Mutations in a minibinder designed against an Eco29kI family restriction endonuclease

The target was a bacterial restriction endonuclease of the Eco29kI family.

Target sequence: MLRHDAEKLPPAEVFPGAGIYAIYYRGKLPLYGPLVAANAKRWRFPIYVGKATPPGGRKGKHFADEAPLTSSVYKRLQEHAESISQTKDLNLDDFRCRHLFVDEIWISLAESLLIDITQPVWNCVLDGFGNHPVGKQRSEGQRPTWDTLHPGREWARDLSANRLTPSDLISRVTEHLREFFAHPPDMDALLPR

Starting binder sequence: MSEEAREEFARALFIAFEYGYNVVILRNKDDGSLIVRLYDPDFRDPDDFIDDDYEIEVTTEPQ

The predicted pose of the binder on its target:
Amino acid sequence: MLRHDAEKLPPAEVFPGAGIYAIYYRGKLPLYGPLVAANAKRWRFPIYVGKATPPGGRKGKHFADEAPLTSSVYKRLQEHAESISQTKDLNLDDFRCRHLFVDEIWISLAESLLIDITQPVWNCVLDGFGNHPVGKQRSEGQRPTWDTLHPGREWARDLSANRLTPSDLISRVTEHLREFFAHPPDMDALLPR
Amino acid sequence: MSEEAREEFARALFIAFEYGYNVVILRNKDDGSLIVRLYDPDFRDPDDFIDDDYEIEVTTEPQ
Repeated sequence: MLRHDAEKLPPAEVFPGAGIYAIYYRGKLPLYGPLVAANAKRWRFPIYVGKATPPGGRKGKHFADEAPLTSSVYKRLQEHAESISQTKDLNLDDFRCRHLFVDEIWISLAESLLIDITQPVWNCVLDGFGNHPVGKQRSEGQRPTWDTLHPGREWARDLSANRLTPSDLISRVTEHLREFFAHPPDMDALLPR
Repeated sequence: MSEEAREEFARALFIAFEYGYNVVILRNKDDGSLIVRLYDPDFRDPDDFIDDDYEIEVTTEPQ
């Protein structure tokens, strides 16, 4: 039994803390087949990597009901679970997650480095999965490519259609996964003794 | 941070996620260079890496 088994998305218990996280996929969409195959034995290669950072400045400390949860890894994972649940083609039960708490000053670098080495398709090819519904700008942007490929989020429906079609995006994801899994990272050199 | 240390940190983070390990980055007190260490928190603590030449720059905590 591995103590580092990936957790349900979102995790069963609420927790505070800032850091980075990874979301993993083992579903049935043929598009993600190479990723699912690479994850068959272990949840190794994420579909998405993200971060939660504490709020900047000290102004937020004046609000007694602002728990660390407003900027926590858990809160971000909960929001991502909601995004996935709103789609018609993704099933939340096909996802798992892991996280690491990281010192505030290193969070952004750690996220960037994990993205670089794992090349998660929802970071590198599709955009917008991590976006929040701002609501202030009614129609300025195109619908994110993530929402174009995996429609369901209501706020994204109100945006102008992306210039890239779902077929275009399938091709880009397919090529990315083929290229990445041709030469995945070599992990044996760093294992603890 | 040197490019070498960045690569070591990236690989350490990847392993830490897969196996539930921690990462510690040590800073050399004399020249400021950084060393990345990956460890199993069931058997070691970050303090195991501190000595006269090194201090902890960053550590992670597993879920």

Every structure and binding outcome described here was predicted by computation, and none was measured.

The first design changed E to G at binder position 18 and D to E at position 42: a worse binder, by prediction. The binder's E18, on its first helix, had formed salt bridges with target R42 and R44. Glycine has no side chain to reach these arginines, which probably explained the loss. The binder's new loop residue E42 only grazed target R3. The starting design remained the running best.

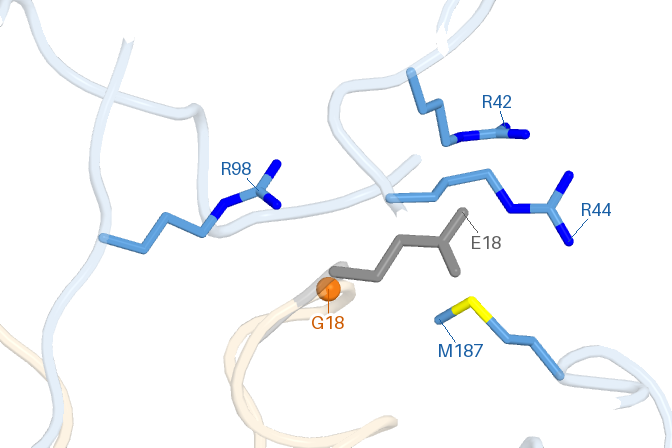
E to G at binder position 18, with target R42, R44, R98 and M187; the old side chain is gray, the new one orange and target residues blue. Throughout, dashed lines are the polar contacts of just the one model drawn; a bond that most other predictions lack is treated as absent in the text.

Changing F to H at position 17 and Y to W at position 19 was expected to weaken binding greatly. Binder F17 had sat among target I20, Y21, A22, R98, H99, L100 and L114, while binder Y19 rested on target L191. The variant could not be placed reliably on the target. Polar histidine may have suited the largely nonpolar pocket poorly, but tryptophan's bulk could also have been responsible.

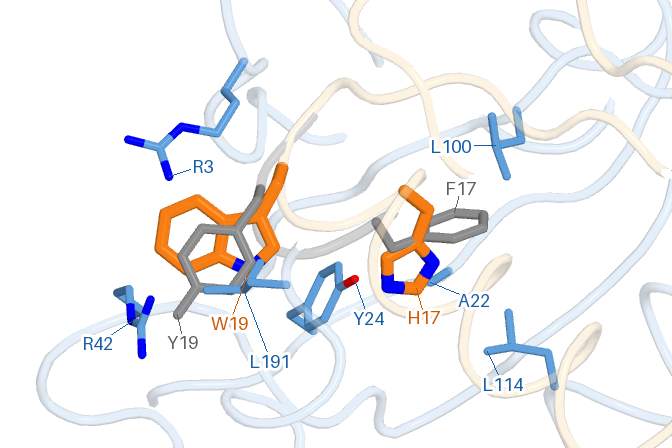
F to H at position 17 and Y to W at position 19, with target A22, Y24, L100, L114 and L191.

With Y to N at position 19, L to G at position 38 and E to F at position 61, predicted binding was severely compromised. Binder Y19 and L38 had covered target L191 and P192, and their smaller replacements hardly reached the target. Binder F61 kept the backbone hydrogen bond to target F101, so lost nonpolar packing near the target's C-terminus seemed the likelier cause.

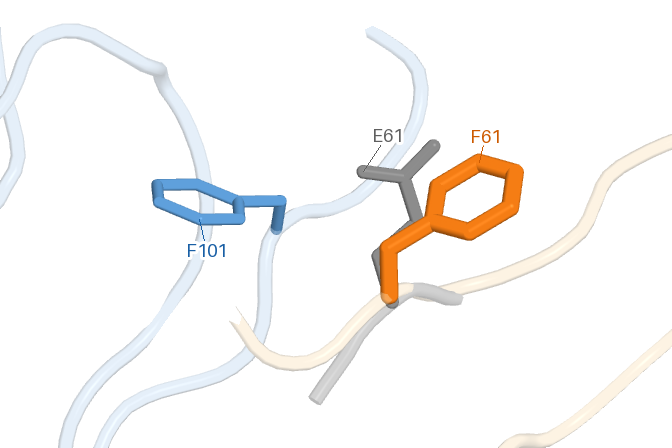
E to F at position 61, with target F101.

The variant with F to I at position 14 and Y to Q at position 19 was predicted to lose much of its affinity. Binder F14 had lain against target R44, F45, T118 and M187. Isoleucine kept M187 but otherwise shifted to target L114, I117 and L190, while binder Q19 lay on target L191 and P192. Both sites thus stayed in contact, and the contacts did not readily explain so large a drop.

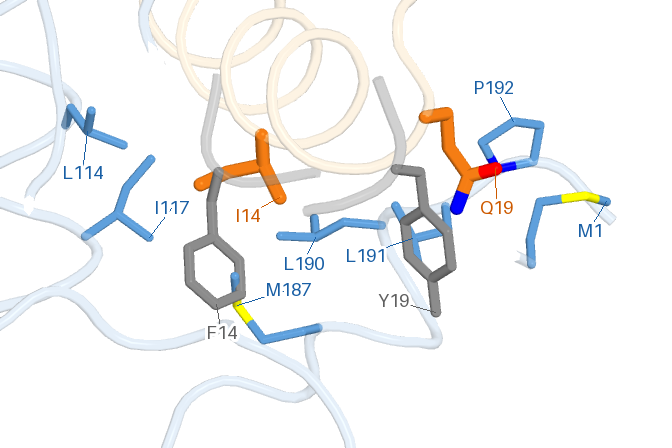
F to I at position 14 and Y to Q at position 19, with target L114, I117, M187, L190, L191 and P192.

F to M at position 9 with L to F at position 13 gave a worse predicted binder. Both positions faced the target helix carrying A110 and L113. Binder M9 kept L113 but lost A110, binder F13 touched both, and binder M1 left target W106. Moving the aromatic ring one turn along the binder's helix may have fitted this surface less well, despite a new salt bridge from binder R6 to target D116.

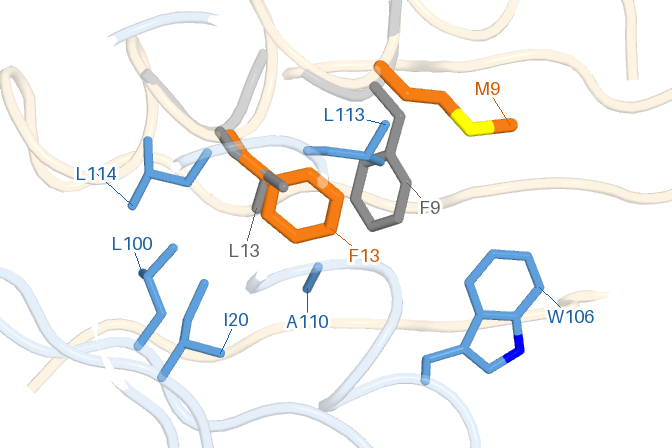
F to M at position 9 and L to F at position 13, with target W106, A110, L113 and L114.

M to V at position 1, A to Y at position 10 and E to F at position 61 were together expected to weaken binding sharply. No dependable complex emerged. Binder M1 had touched target W106, and the small binder A10 had fitted against target L113 and I117. Tyrosine plausibly needed more room than the two helices left, although its effect was not isolated.

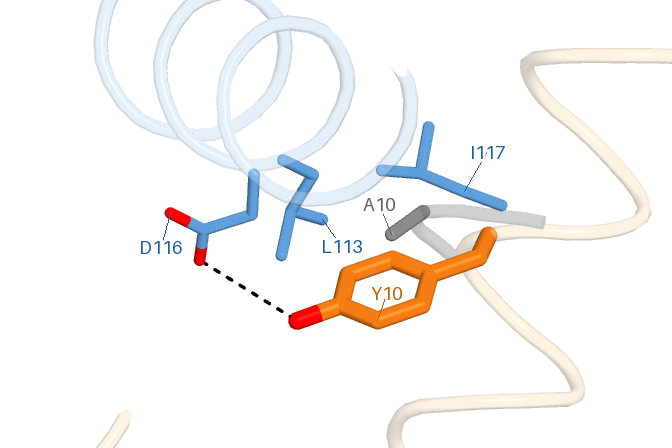
A to Y at position 10, with target L113, D116 and I117.

If F were changed to Y at position 17 and Y to V at position 19, binding would probably be badly compromised. The prediction again yielded no trustworthy placement. Tyrosine would have brought a hydroxyl into the pocket by target A22 and L100, and burying such a group without a partner is costly. Valine may also have been too short to cover target L191.

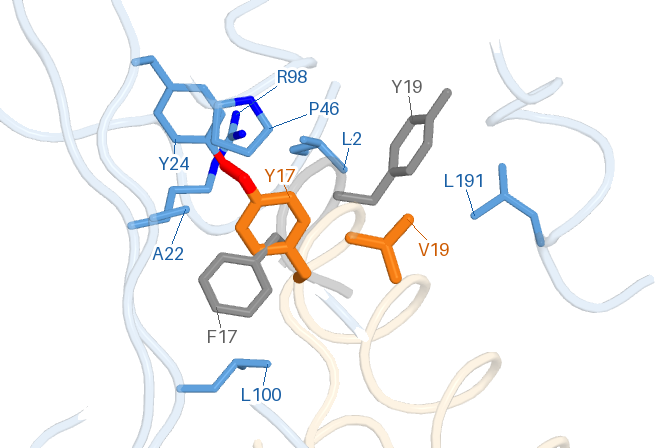
F to Y at position 17 and Y to V at position 19, with target A22, Y24, R98, L100 and L191.

The variant with I to L at position 15, F to M at position 17 and P to A at position 46 was predicted to gain affinity. Binder M17 reached the same pocket residues as phenylalanine, and binder L15 kept target L190 but released M187. Binder A46, in a loop, made no lasting contact. Binder F14 and A16 newly met target L114 and L100, respectively, suggesting that flexible methionine let the helix settle more closely. The three mutations shared the credit, and this design became the running best.

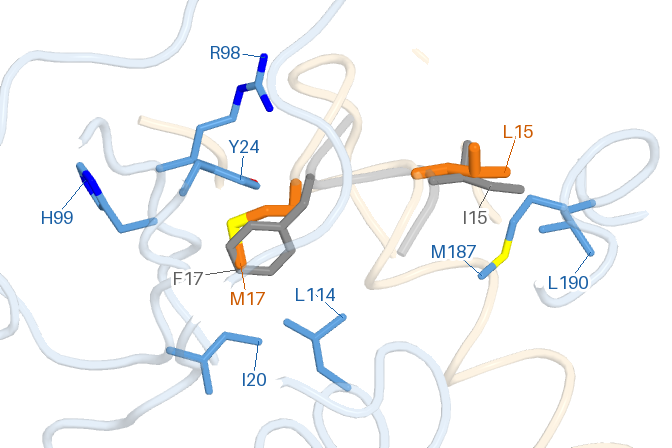
I to L at position 15 and F to M at position 17, with target I20, R98, H99, L114, M187 and L190.

E to P at position 8 with E to R at position 18 made a far worse binder in the prediction. Binder R18 set a positive charge beside target R42 and R44, replacing salt bridges with likely repulsion. Position 8 had no stable contact before or after, but proline could have distorted the helix, and binder R11 did lose target I117 and L190.

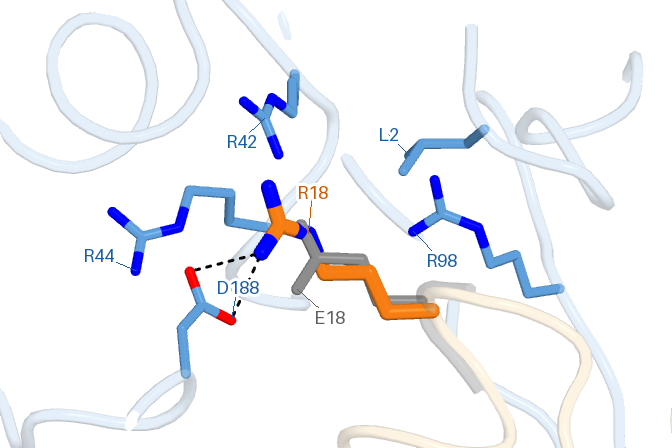
E to R at position 18, with target R42, R44 and R98.

Changing L to K at position 13 and L to M at position 15 was expected to weaken binding markedly. The leucines had rested on target A110 and L190, respectively, and the variant's position on the target was uncertain. A charged lysine against the nonpolar surface around A110 was a more plausible cause than the conservative methionine.

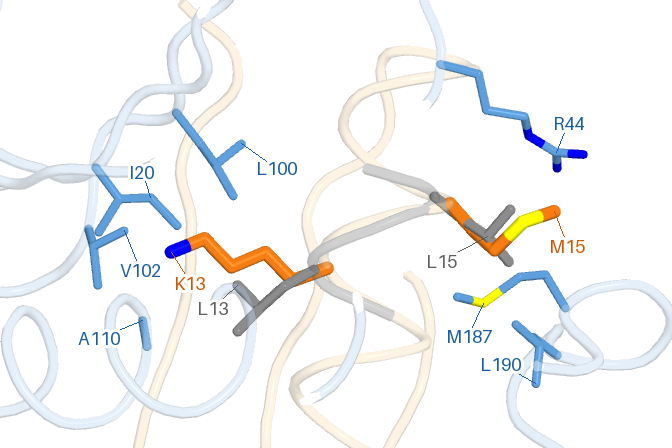
L to K at position 13 and L to M at position 15, overlaid on the earlier design's pose, with target L100, V102, A110, M187 and L190.

With R to V at position 37, P to S at position 62 and Q to H at position 63, predicted binding was essentially untouched. Binder position 37 stayed clear of the target, and position 62 only brushed it. Binder H63 gave up the glutamine's hydrogen bonds to target E7 and H99, which suggested that these terminal contacts mattered little. The running best was retained.

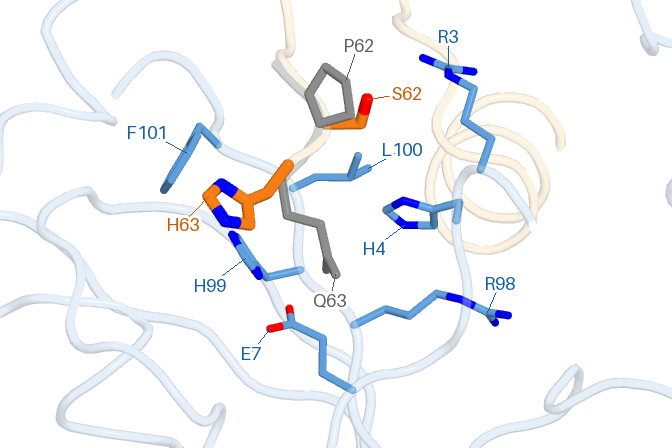
P to S at position 62 and Q to H at position 63, with target H4, E7, H99, L100 and F101.

The variant with T to V at position 60 and P to S at position 62 was predicted to gain affinity. In the binder's third strand, T60 had touched target L100, and V60 added target V102. Valine has threonine's shape with a methyl in place of the hydroxyl, which suits this nonpolar patch. Binder S62 remained peripheral and had appeared in the preceding neutral design, so valine was the likelier contributor. Both mutations entered the running best.

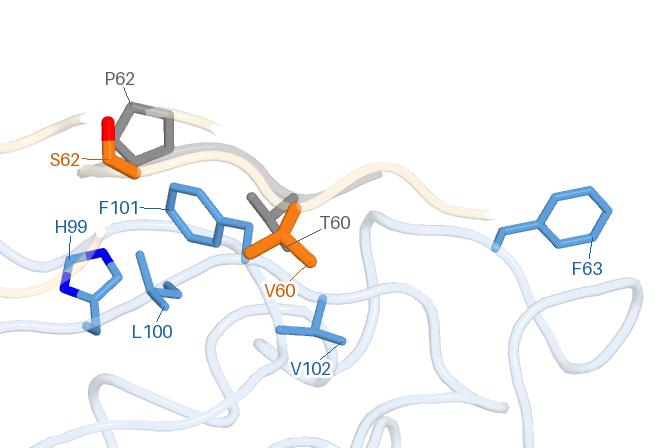
T to V at position 60 and P to S at position 62, with target H99, L100, F101 and V102.

E to Q at position 18 with V to T at position 58 produced a better predicted binder. Binder Q18 exchanged the salt bridges for hydrogen bonds to target R42 and the backbone of target W43 and R44. Unlike a carboxylate, its amide can both donate and accept hydrogen bonds, which may have suited this loop. Binder T58 stayed on target W106 and gained a hydrogen bond to target D103. Either could have driven the gain, and both were carried into the running best.

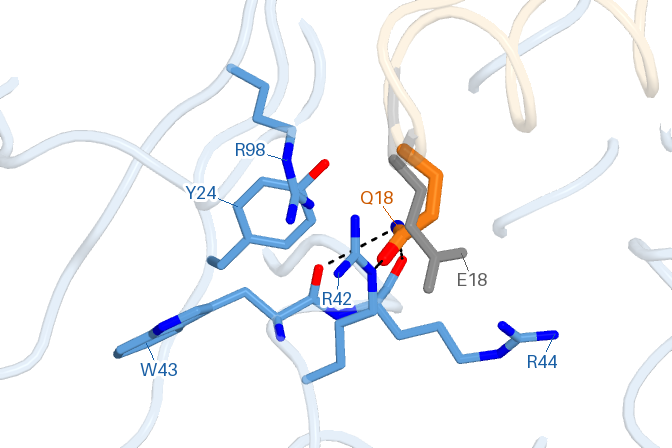
E to Q at position 18, with target Y24, R42, W43, R44 and R98.

E to W at position 8, M to L at position 17 and E to F at position 61 were expected to leave binding about as it was. Binder L17 kept target R98, H99 and L100 but no longer reached I20, Y21 or A22. New packing of binder W8 on target L190, and of binder F61 on target F101, may have compensated. The result also suggested that F61 had not driven the earlier losses. None of these mutations was kept.

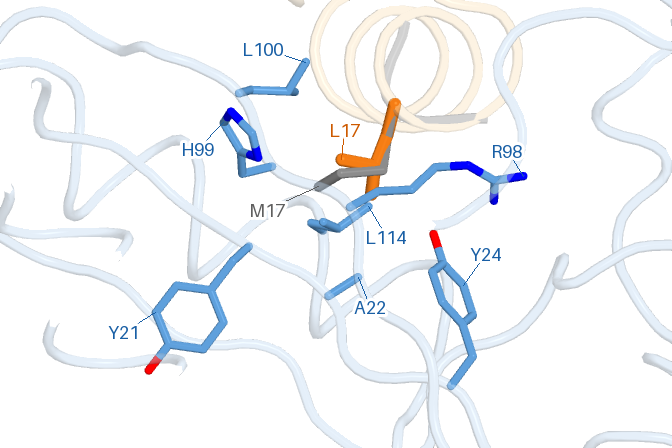
M to L at position 17, with target Y21, A22, R98, H99 and L100.

If F were changed to L at position 14 and T to N at position 59, binding would probably be little affected. Binder L14 held target L114 and M187 while losing R44 and T118, so an aromatic ring seemed dispensable there. Binder position 59 only skimmed target F101 and D103 with either residue. The running best stood.

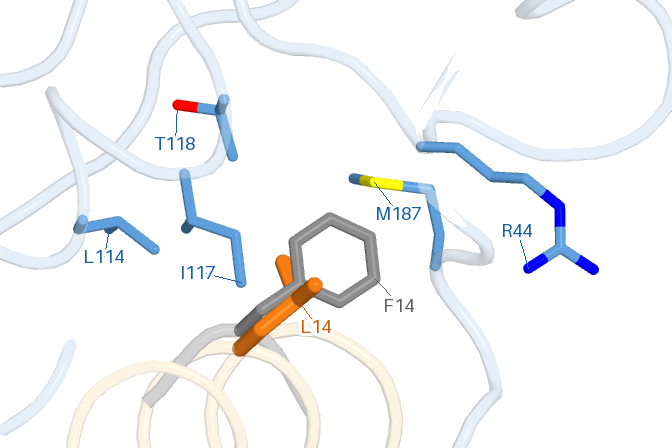
F to L at position 14, with target R44, L114, T118 and M187.

The variant with F to Y at position 9 and L to M at position 15 was predicted to keep roughly the affinity of the running best. Binder Y9 met target W106 and L113 as phenylalanine had, while position 15 moved from target L191 to D188 and L190. This tolerance of methionine pointed further to lysine at position 13 as the cause of the earlier loss. Neither mutation was adopted.

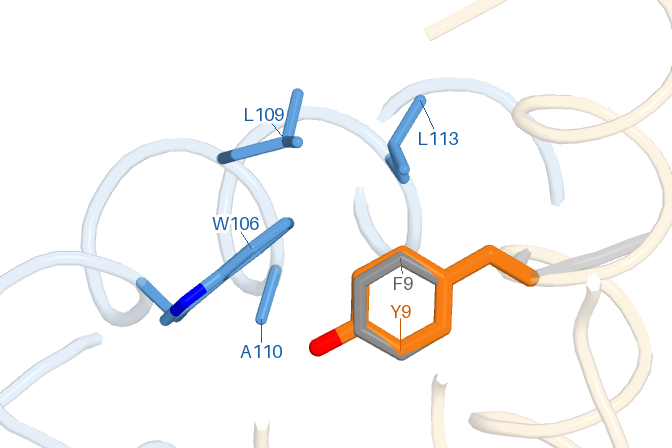
F to Y at position 9, with target W106, L109, A110 and L113.

The best design overall carried L15, M17, Q18, A46, T58, V60 and S62. It was predicted to bind far better than the starting design, with a confidently modelled interface.

Final binder sequence: MSEEAREEFARALFLAMQYGYNVVILRNKDDGSLIVRLYDPDFRDADDFIDDDYEIETTVESQ

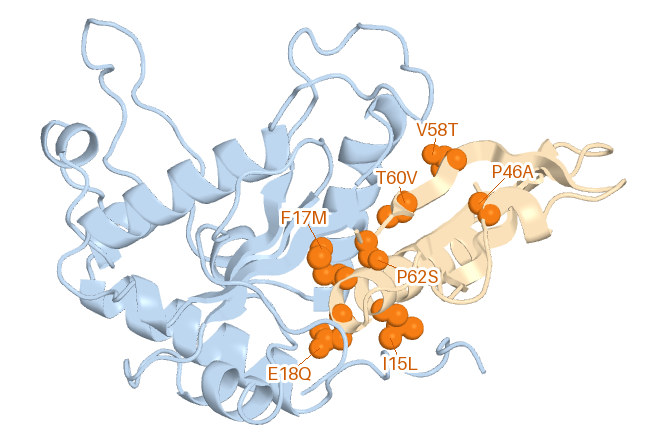
The final complex, with the target pale blue, the binder pale orange and side chains that differ from the start as orange spheres.

The predictions favored a binder whose first helix presented a nonpolar face to the target: an aromatic residue at position 9 for target W106 and L113, a small one at 10 against L113 and I117, leucine at 13 by L100 and A110, and phenylalanine or leucine at 14 for L114 and M187. The target pocket lined by I20 to A22 and R98 to L100 suited methionine at binder position 17, with leucine tolerated. Position 18 called for a hydrogen-bonding partner for the target's R42 to R44 loop, preferably glutamine. Binder Y19 and L38 covered target L191 and P192. Along the binder's third strand, the predictions favored threonine at 58 beside target D103 and W106 and valine at 60 on L100 and V102, with the backbone at 61 bonded to F101.

They disfavored designs with bulk at binder position 10, charge at 13, polar rings at 17, glycine or a positive charge at 18, proline within the first helix, or any of the tested replacements for Y19. Because mutations were always combined, each of these preferences remained an inference.